Biochemist: The target is a YozE SAM-like domain-containing protein from Vagococcus, possibly just one domain of it: MRSFYDYILSQRQARIDTARSRLCEAIAQDSQFPKHDSSYHRISSYLEDYGDYVETMDVFDLLWEDYLIATKQTDSKY

Our starting binder is a nanobody, numbered sequentially along its chain: QVQLQESGGGSVQAGGSLTLSCAASGYPSSSYAMGWFRQAPGKENEGVAAISSKGRRTTYADSVKGRFTISRDNAKDTVYLRMNSLKPEDTAIYYCASLRHSSLRLGGVLYWGQGTQVTVSS

Co-folded model of the target and the binder:
């Protein structure tokens, strides 16, 4: 199963300046990001405590939902 | 059994101060964001303040910013809301909540506390 971090790497759009694209790029450049973790809880907690680049967690939630859709996990919401 | 128990509510005069406490048990509360919500008579429930699991990120409603401070002591599984410069419009039932992350959205609430009344008189 594709990890959230690997999904984020596939979603980088350097030419697009949106809250979504900025978060994807920031996560991709975060060397301490938990790259192999699949837990929404642990990833969201990491971003809240160490992700100074996160403007709002709403953008993360939208990205997470997109990840679940792309990996066909829509029944395991959050 | 998840339990969130608020304490510290009561009646104060406008301009006064109160500190609410919320003791969490029955789950690994130090791994979760926590927050305070309130419901005034005839109004919808609203987020007041939230704090991340390790306490590094806090979020406040605009109406309380500068007056209220959320904090936590993970060794005691307790979250606090220090309320200064209280106004009559702060009168509400205040609920402690366990959260998915430190946002003020109701959709992020995992567990609710019992509620404690805060009354601020003119």
């Amino acid at each position: 199963m594709r990890s959230f971090y690997d999904y984020i790497l596939s979603q980088r759009q350097a030419r697009i300046d949106t809250a979504r694209s900025r978060l994807c790029e920031a996560i991709a450049q975060d060397s301490q990001f938990p790259k192999h973790d699949s837990s929404y809880h642990r990833i969201s907690s990491y971003l809240e405590d160490y992700g100074d680049y996160v403007e709002t967690m709403d953008v993360f939630d939208l990205l997470w939902e997109d990840y679940l859709i792309a990996t066909k996990q829509t029944d395991s919401k959050y | 059994q998840v339990q969130l128990q608020e304490s510290g509510g009561g009646s104060v005069q406008a301009g006064g101060s109160l500190t609410l406490s919320c003791a969490a048990s029955g789950y690994p509360s130090s791994s979760y964001a926590m927050g305070w919500f309130r419901q005034a008579p005839g109004k919808e429930n609203e987020g007041v303040a939230a704090i991340s699991s390790k306490g590094r990120r806090t979020t406040y409603a605009d109406s309380v910013k500068g007056r209220f401070t959320i904090s936590r002591d993970n060794a005691k599984d307790t979250v606090y809301l220090r309320m200064n410069s209280l106004k009559p419009e702060d009168t509400a039932i205040y609920y402690c909540a366990s959260l998915r992350h430190s946002s003020l959205r109701l959709g992020g609430v995992l567990y609710w506390g019992q509620g404690t009344q805060v009354t601020v008189s003119s």

Where does it sit?

Structural biologist: Its three CDR loops meet a largely helical, acid-rich surface around target residues 40 to 61. All structures and binding outcomes here are computed, not measured.

Biochemist: If we make Y32T+S52H+S102R, one edit in each CDR, do we lose predicted affinity?

Structural biologist: Yes, it falls, and no reliable pose emerges. Originally, Y32 rests against target H41, S52 hydrogen-bonds to target D49, and S102 to target E48. Larger side chains may not fit where the serines sit, but no single edit can be blamed.

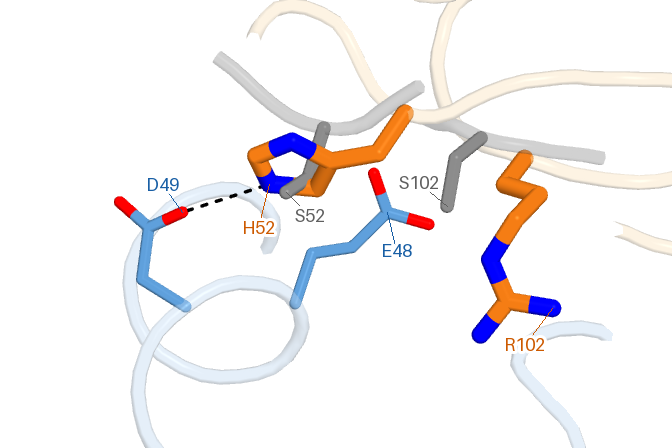
S52H and S102R beside target E48 and D49, with old side chains gray, new ones orange and target residues blue. Each close-up shows one of several predicted models, with close polar atoms joined by dashes; the text goes by what most predictions agree on, which may be fewer bonds.

Biochemist: Is S52T alone neutral for binding?

Structural biologist: No, it's predicted to be beneficial, and becomes the running best. Threonine keeps serine's contacts with target E48 and D49, and its extra methyl may steady CDR2. Elsewhere, binder S53, R57 and H101 gain polar links to target S45, D52 and S44 respectively, while S31 and R100 lose contacts.

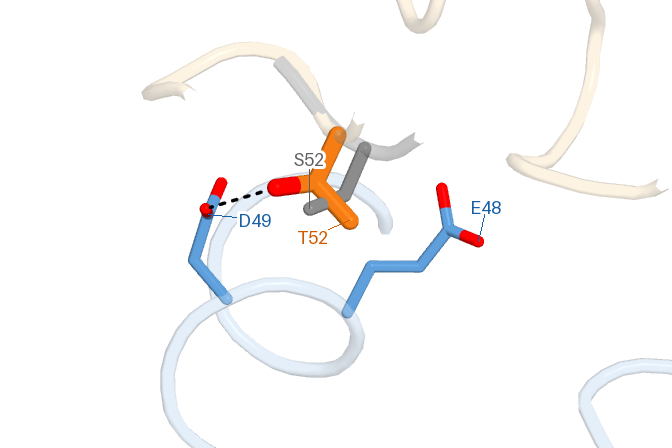
S52T beside target E48 and D49.

Biochemist: Rank S31R+K54F+R56Y against the running best: which binds more strongly?

Structural biologist: The running best, by prediction; the candidate has no dependable pose. In CDR1, S31 only grazes the target, but CDR2's K54 and R56 both lie against target D49 and hydrogen-bond to it. Removing their positive charges beside that acid could hurt, though the edits aren't separated.

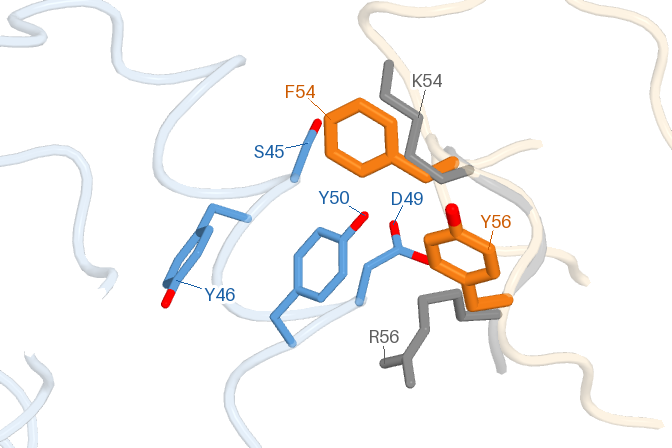
K54F and R56Y near target S45, Y46, D49 and Y50.

Biochemist: Does R57Y, also in CDR2, cost affinity?

Structural biologist: Yes, predicted affinity drops, and the placement becomes uncertain. Arginine forms a salt bridge with target D52 and a hydrogen bond to the backbone of target E48. Uncharged tyrosine can't supply that bridge, which may explain the loss.

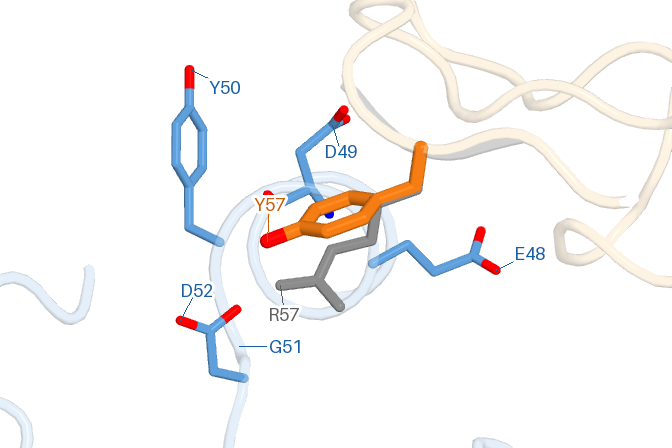
R57Y laid onto the earlier design's pose, near target E48 and D52.

Biochemist: Is A33P, in CDR1, a neutral change?

Structural biologist: No, modelled binding improves, so we carry it forward. Both alanine and proline merely brush target E48, although binder R100 regains contact with target Y40. Proline might stiffen the loop helpfully; its own contacts don't explain the gain.

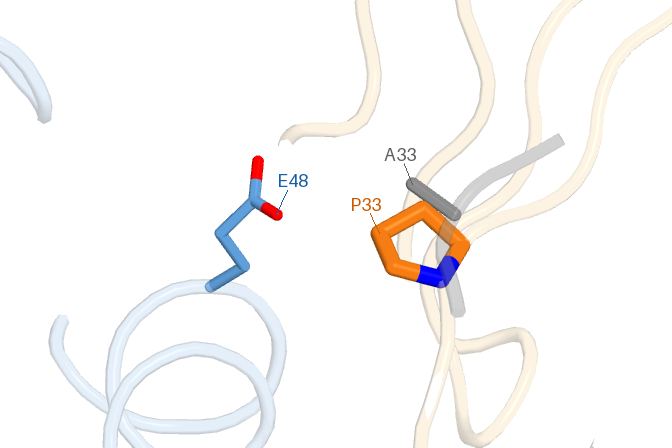
A33P beside target E48.

Biochemist: Which binds more strongly, G108F or the running best?

Structural biologist: The candidate appears stronger in the prediction, and takes over. Glycine at this CDR3 position has no persistent target contact, and phenylalanine only skims target D58. So slight a contact leaves the reason unclear.

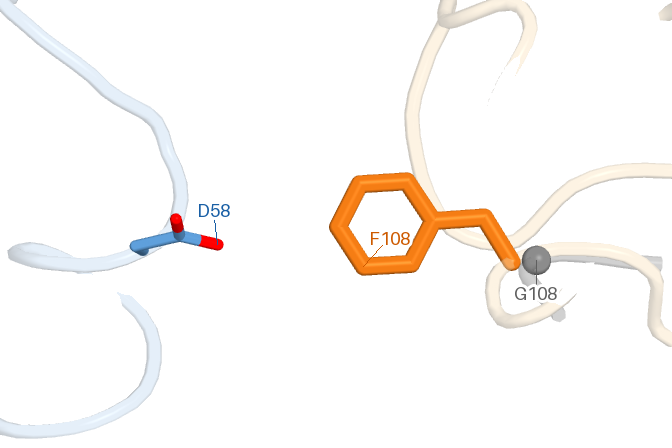
G108F near target D58.

Biochemist: If we make H101Y in CDR3, do we lose affinity?

Structural biologist: Yes, predicted affinity falls sharply. Histidine hydrogen-bonds to target Y40, S44 and D61 and nestles against M57. Tyrosine still touches Y40 and D61, but reaches toward target W64 and hydrogen-bonds to E65 instead. The pose shifts, and binder T52 and S53 lose their bonds to target D49. The longer ring probably can't reproduce histidine's bonding geometry.

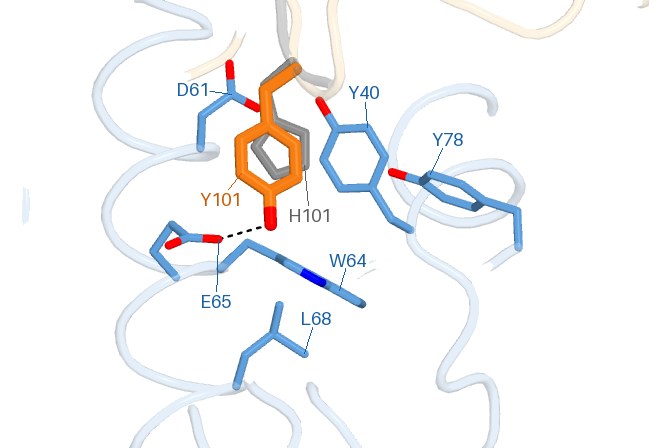
H101Y with the old binder laid onto the new pose, near target Y40, D61, W64 and E65.

Biochemist: Is the neighbouring R100K neutral?

Structural biologist: Yes, it's predicted to be about neutral, and the running best keeps arginine. Both residues lie against target Y40 and form a salt bridge with D61, so either long, positive side chain seems adequate. Binder S53 gains a hydrogen bond to target D49, without evident benefit.

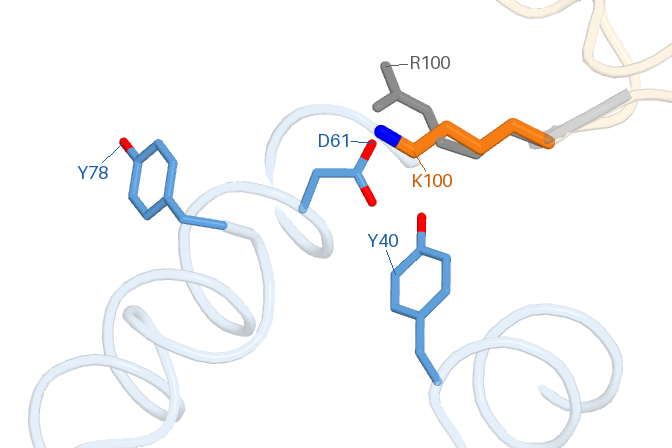
R100K near target Y40, D61 and Y78.

Biochemist: How does S53Y rank against the running best?

Structural biologist: The running best is expected to bind far more strongly. In CDR2, serine hydrogen-bonds to target S45 and, through its backbone, to D49. Tyrosine gives up both, bonding to target S44 and pressing against S45 and E48. Its bulk probably keeps the loop from seating closely.

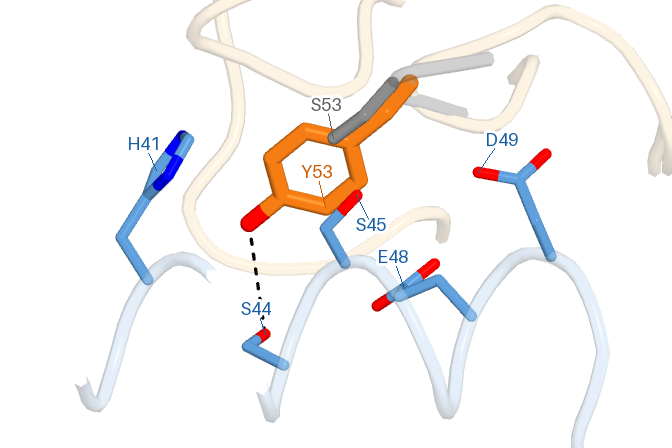
S53Y near target S44, S45, E48 and D49.

Biochemist: Do we lose affinity with S31D+Y32Q+L99G?

Structural biologist: No, we gain it in the prediction, and all three edits join the running best. Where S31 only grazes the target, aspartate settles against target R42, a plausible charge match. Glutamine keeps tyrosine's contact with target H41, and CDR3 position 99 has no lasting contact either way. Binder G55 and R100 add backbone hydrogen bonds to target D49 and S44 respectively, and S53 draws against target S45. This candidate alone can't apportion the credit.

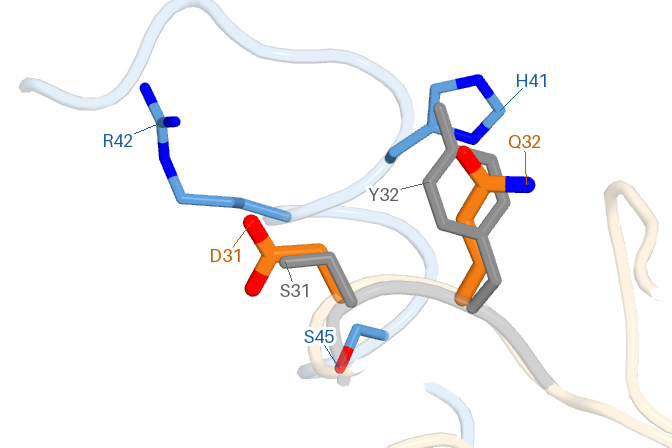
S31D and Y32Q near target H41, R42 and S45.

Biochemist: Is R57L neutral for binding?

Structural biologist: No, it's predicted to be severely detrimental, with no trustworthy pose. Leucine can neither pair with target D52 nor donate a side-chain hydrogen bond to the E48 backbone. Together with the tyrosine result, that suggests arginine's charged tip matters.

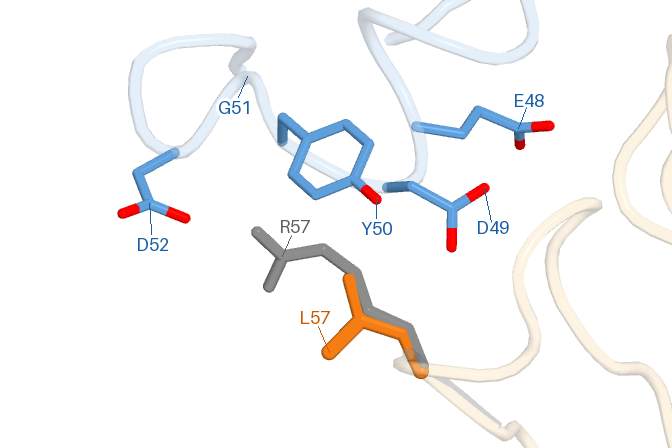
R57L laid onto the earlier design's pose, near target E48 and D52.

Biochemist: Rank P33D+R57F+L110I against the running best.

Structural biologist: The running best is far stronger in the prediction, and the candidate docks differently. Aspartate hydrogen-bonds to target Y40 but brings negative charge close to E48. Phenylalanine trades arginine's polar links for contact with target E48, V54 and M57. In CDR3, isoleucine loses leucine's faint contact with target H41. Charge repulsion and the missing salt bridge could both contribute.

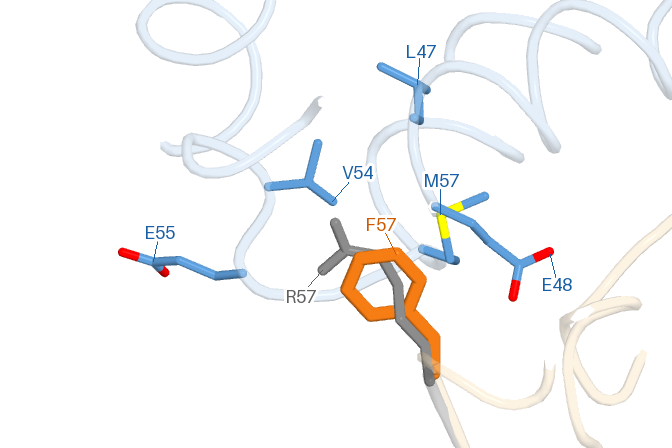
R57F with the old binder laid onto the new pose, near target E48, V54 and M57.

Biochemist: If we make D31N, does affinity suffer?

Structural biologist: Yes, modelled affinity falls. Asparagine is about aspartate's size but uncharged, and it leaves target R42, only brushing S45. Binder S53 fits less closely against target S45, and G55 loses its bond to target D49. I infer that the negative charge helps here.

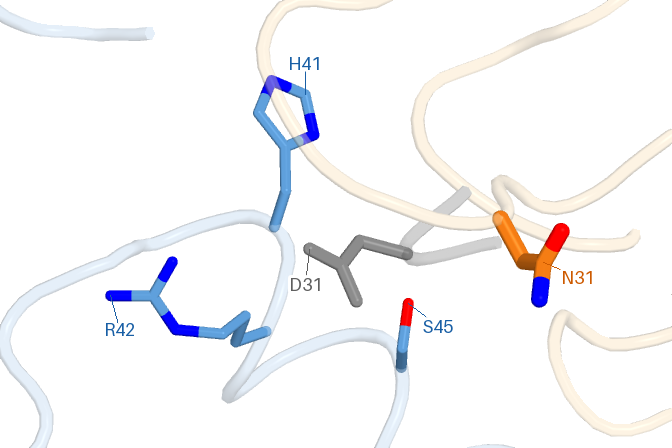
D31N near target H41, R42 and S45.

Biochemist: Is the reversal Q32Y neutral?

Structural biologist: Yes, predicted binding is about the same, so glutamine stays. Both side chains lean on target H41, which suggests that glutamine contributes little to the gain from S31D+Y32Q+L99G.

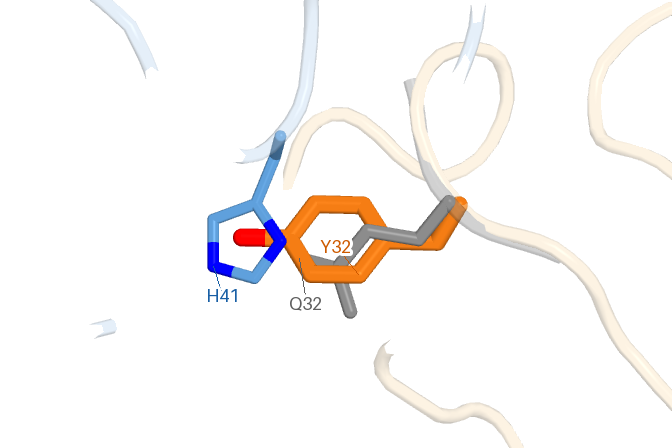
Q32Y beside target H41.

Biochemist: In this background, which binds more strongly, R100K or the running best?

Structural biologist: Neither; they look equivalent in the prediction, and arginine stays. Lysine keeps the contacts with target Y40 and Y78 and the backbone bond to S44. It loses the salt bridge with D61 and the hydrogen bond to Y78, so those two seem dispensable.

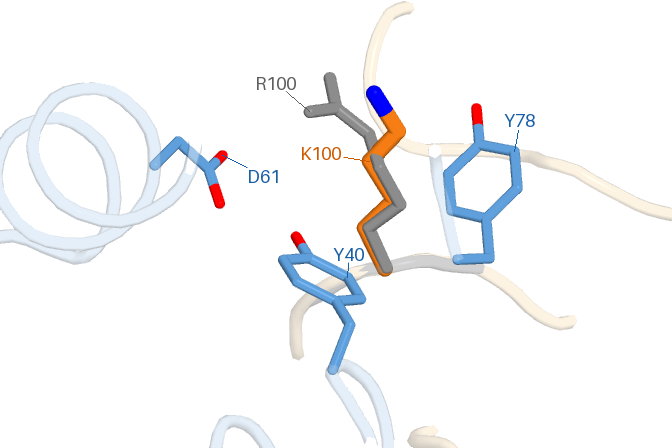
R100K beside target Y40, D61 and Y78.

Biochemist: Do we lose affinity with H101L?

Structural biologist: Yes, the predicted loss is large, and no convincing pose remains. Histidine sits against target M57 and F60, which might suit leucine, but leucine's side chain can't replace the hydrogen bonds to Y40, S44 and D61. As with tyrosine, losing that network is the likely cause.

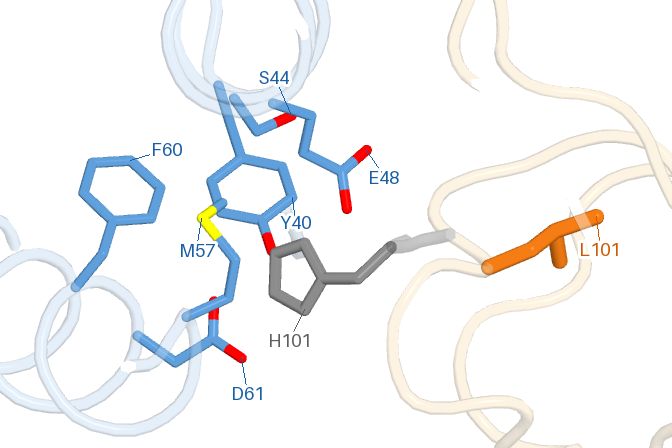
H101L among target Y40, S44, M57, F60 and D61.

Biochemist: Is P33F+H101L+S102V neutral?

Structural biologist: No, computed binding is far worse, without a credible pose. Hydrophobic side chains replace the proline that brushes target E48, the serine whose backbone bonds to it, and the histidine. H101L is very damaging alone, so we learn little about the other two edits.

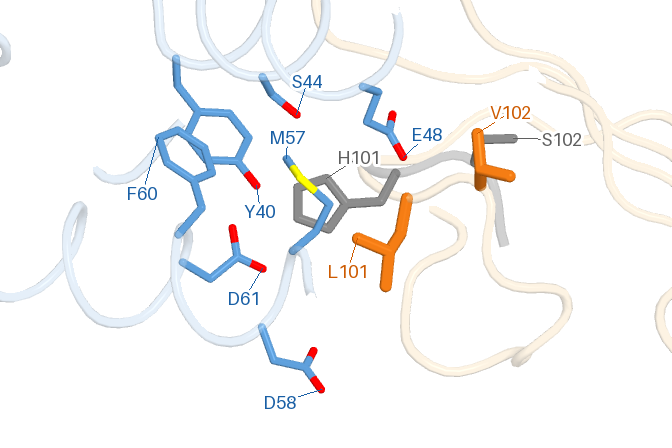
H101L and S102V laid onto the earlier design's pose, near target Y40, S44, E48 and D61.

Biochemist: Which design is best overall?

Structural biologist: The one carrying S31D+Y32Q+A33P+S52T+L99G+G108F. Its interface is confidently modelled, and its predicted binding is far better than the start's: QVQLQESGGGSVQAGGSLTLSCAASGYPSSDQPMGWFRQAPGKENEGVAAITSKGRRTTYADSVKGRFTISRDNAKDTVYLRMNSLKPEDTAIYYCASGRHSSLRLGFVLYWGQGTQVTVSS

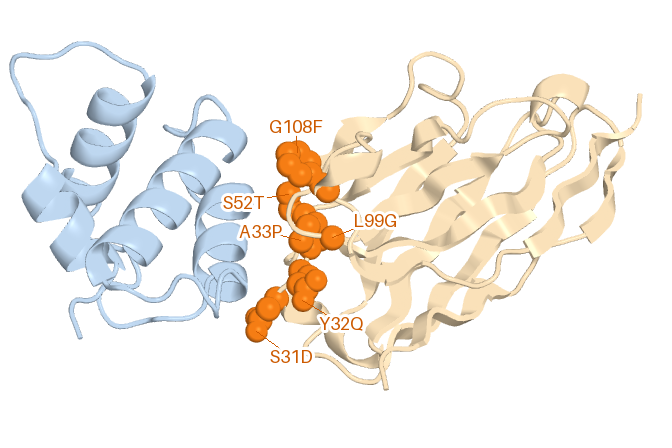
The final complex, with the target pale blue, the binder pale orange and side chains that differ from the start as orange spheres.

Biochemist: So what does this target want from a binder?

Structural biologist: The predictions favor precisely placed polar groups. On the binder, keep H101 for its hydrogen bonds to target Y40, S44 and D61, and R57 for target D52 and the E48 backbone. Small hydroxyl side chains, T52 and S53, suit the surface around target S45, E48 and D49, while the backbone of binder residues 53 to 56 grips D49. Aspartate is favored at binder position 31, facing target R42.

Binder position 32 accepts glutamine or tyrosine, and 100 accepts arginine or lysine. P33 and F108 help despite little direct contact. Binder S102 and R105 engage target E48 and D58 respectively, though neither is tested alone.

The predictions disfavor bulk at binder position 53, removing the charge at 31 or 57, and replacing H101 with tyrosine or leucine.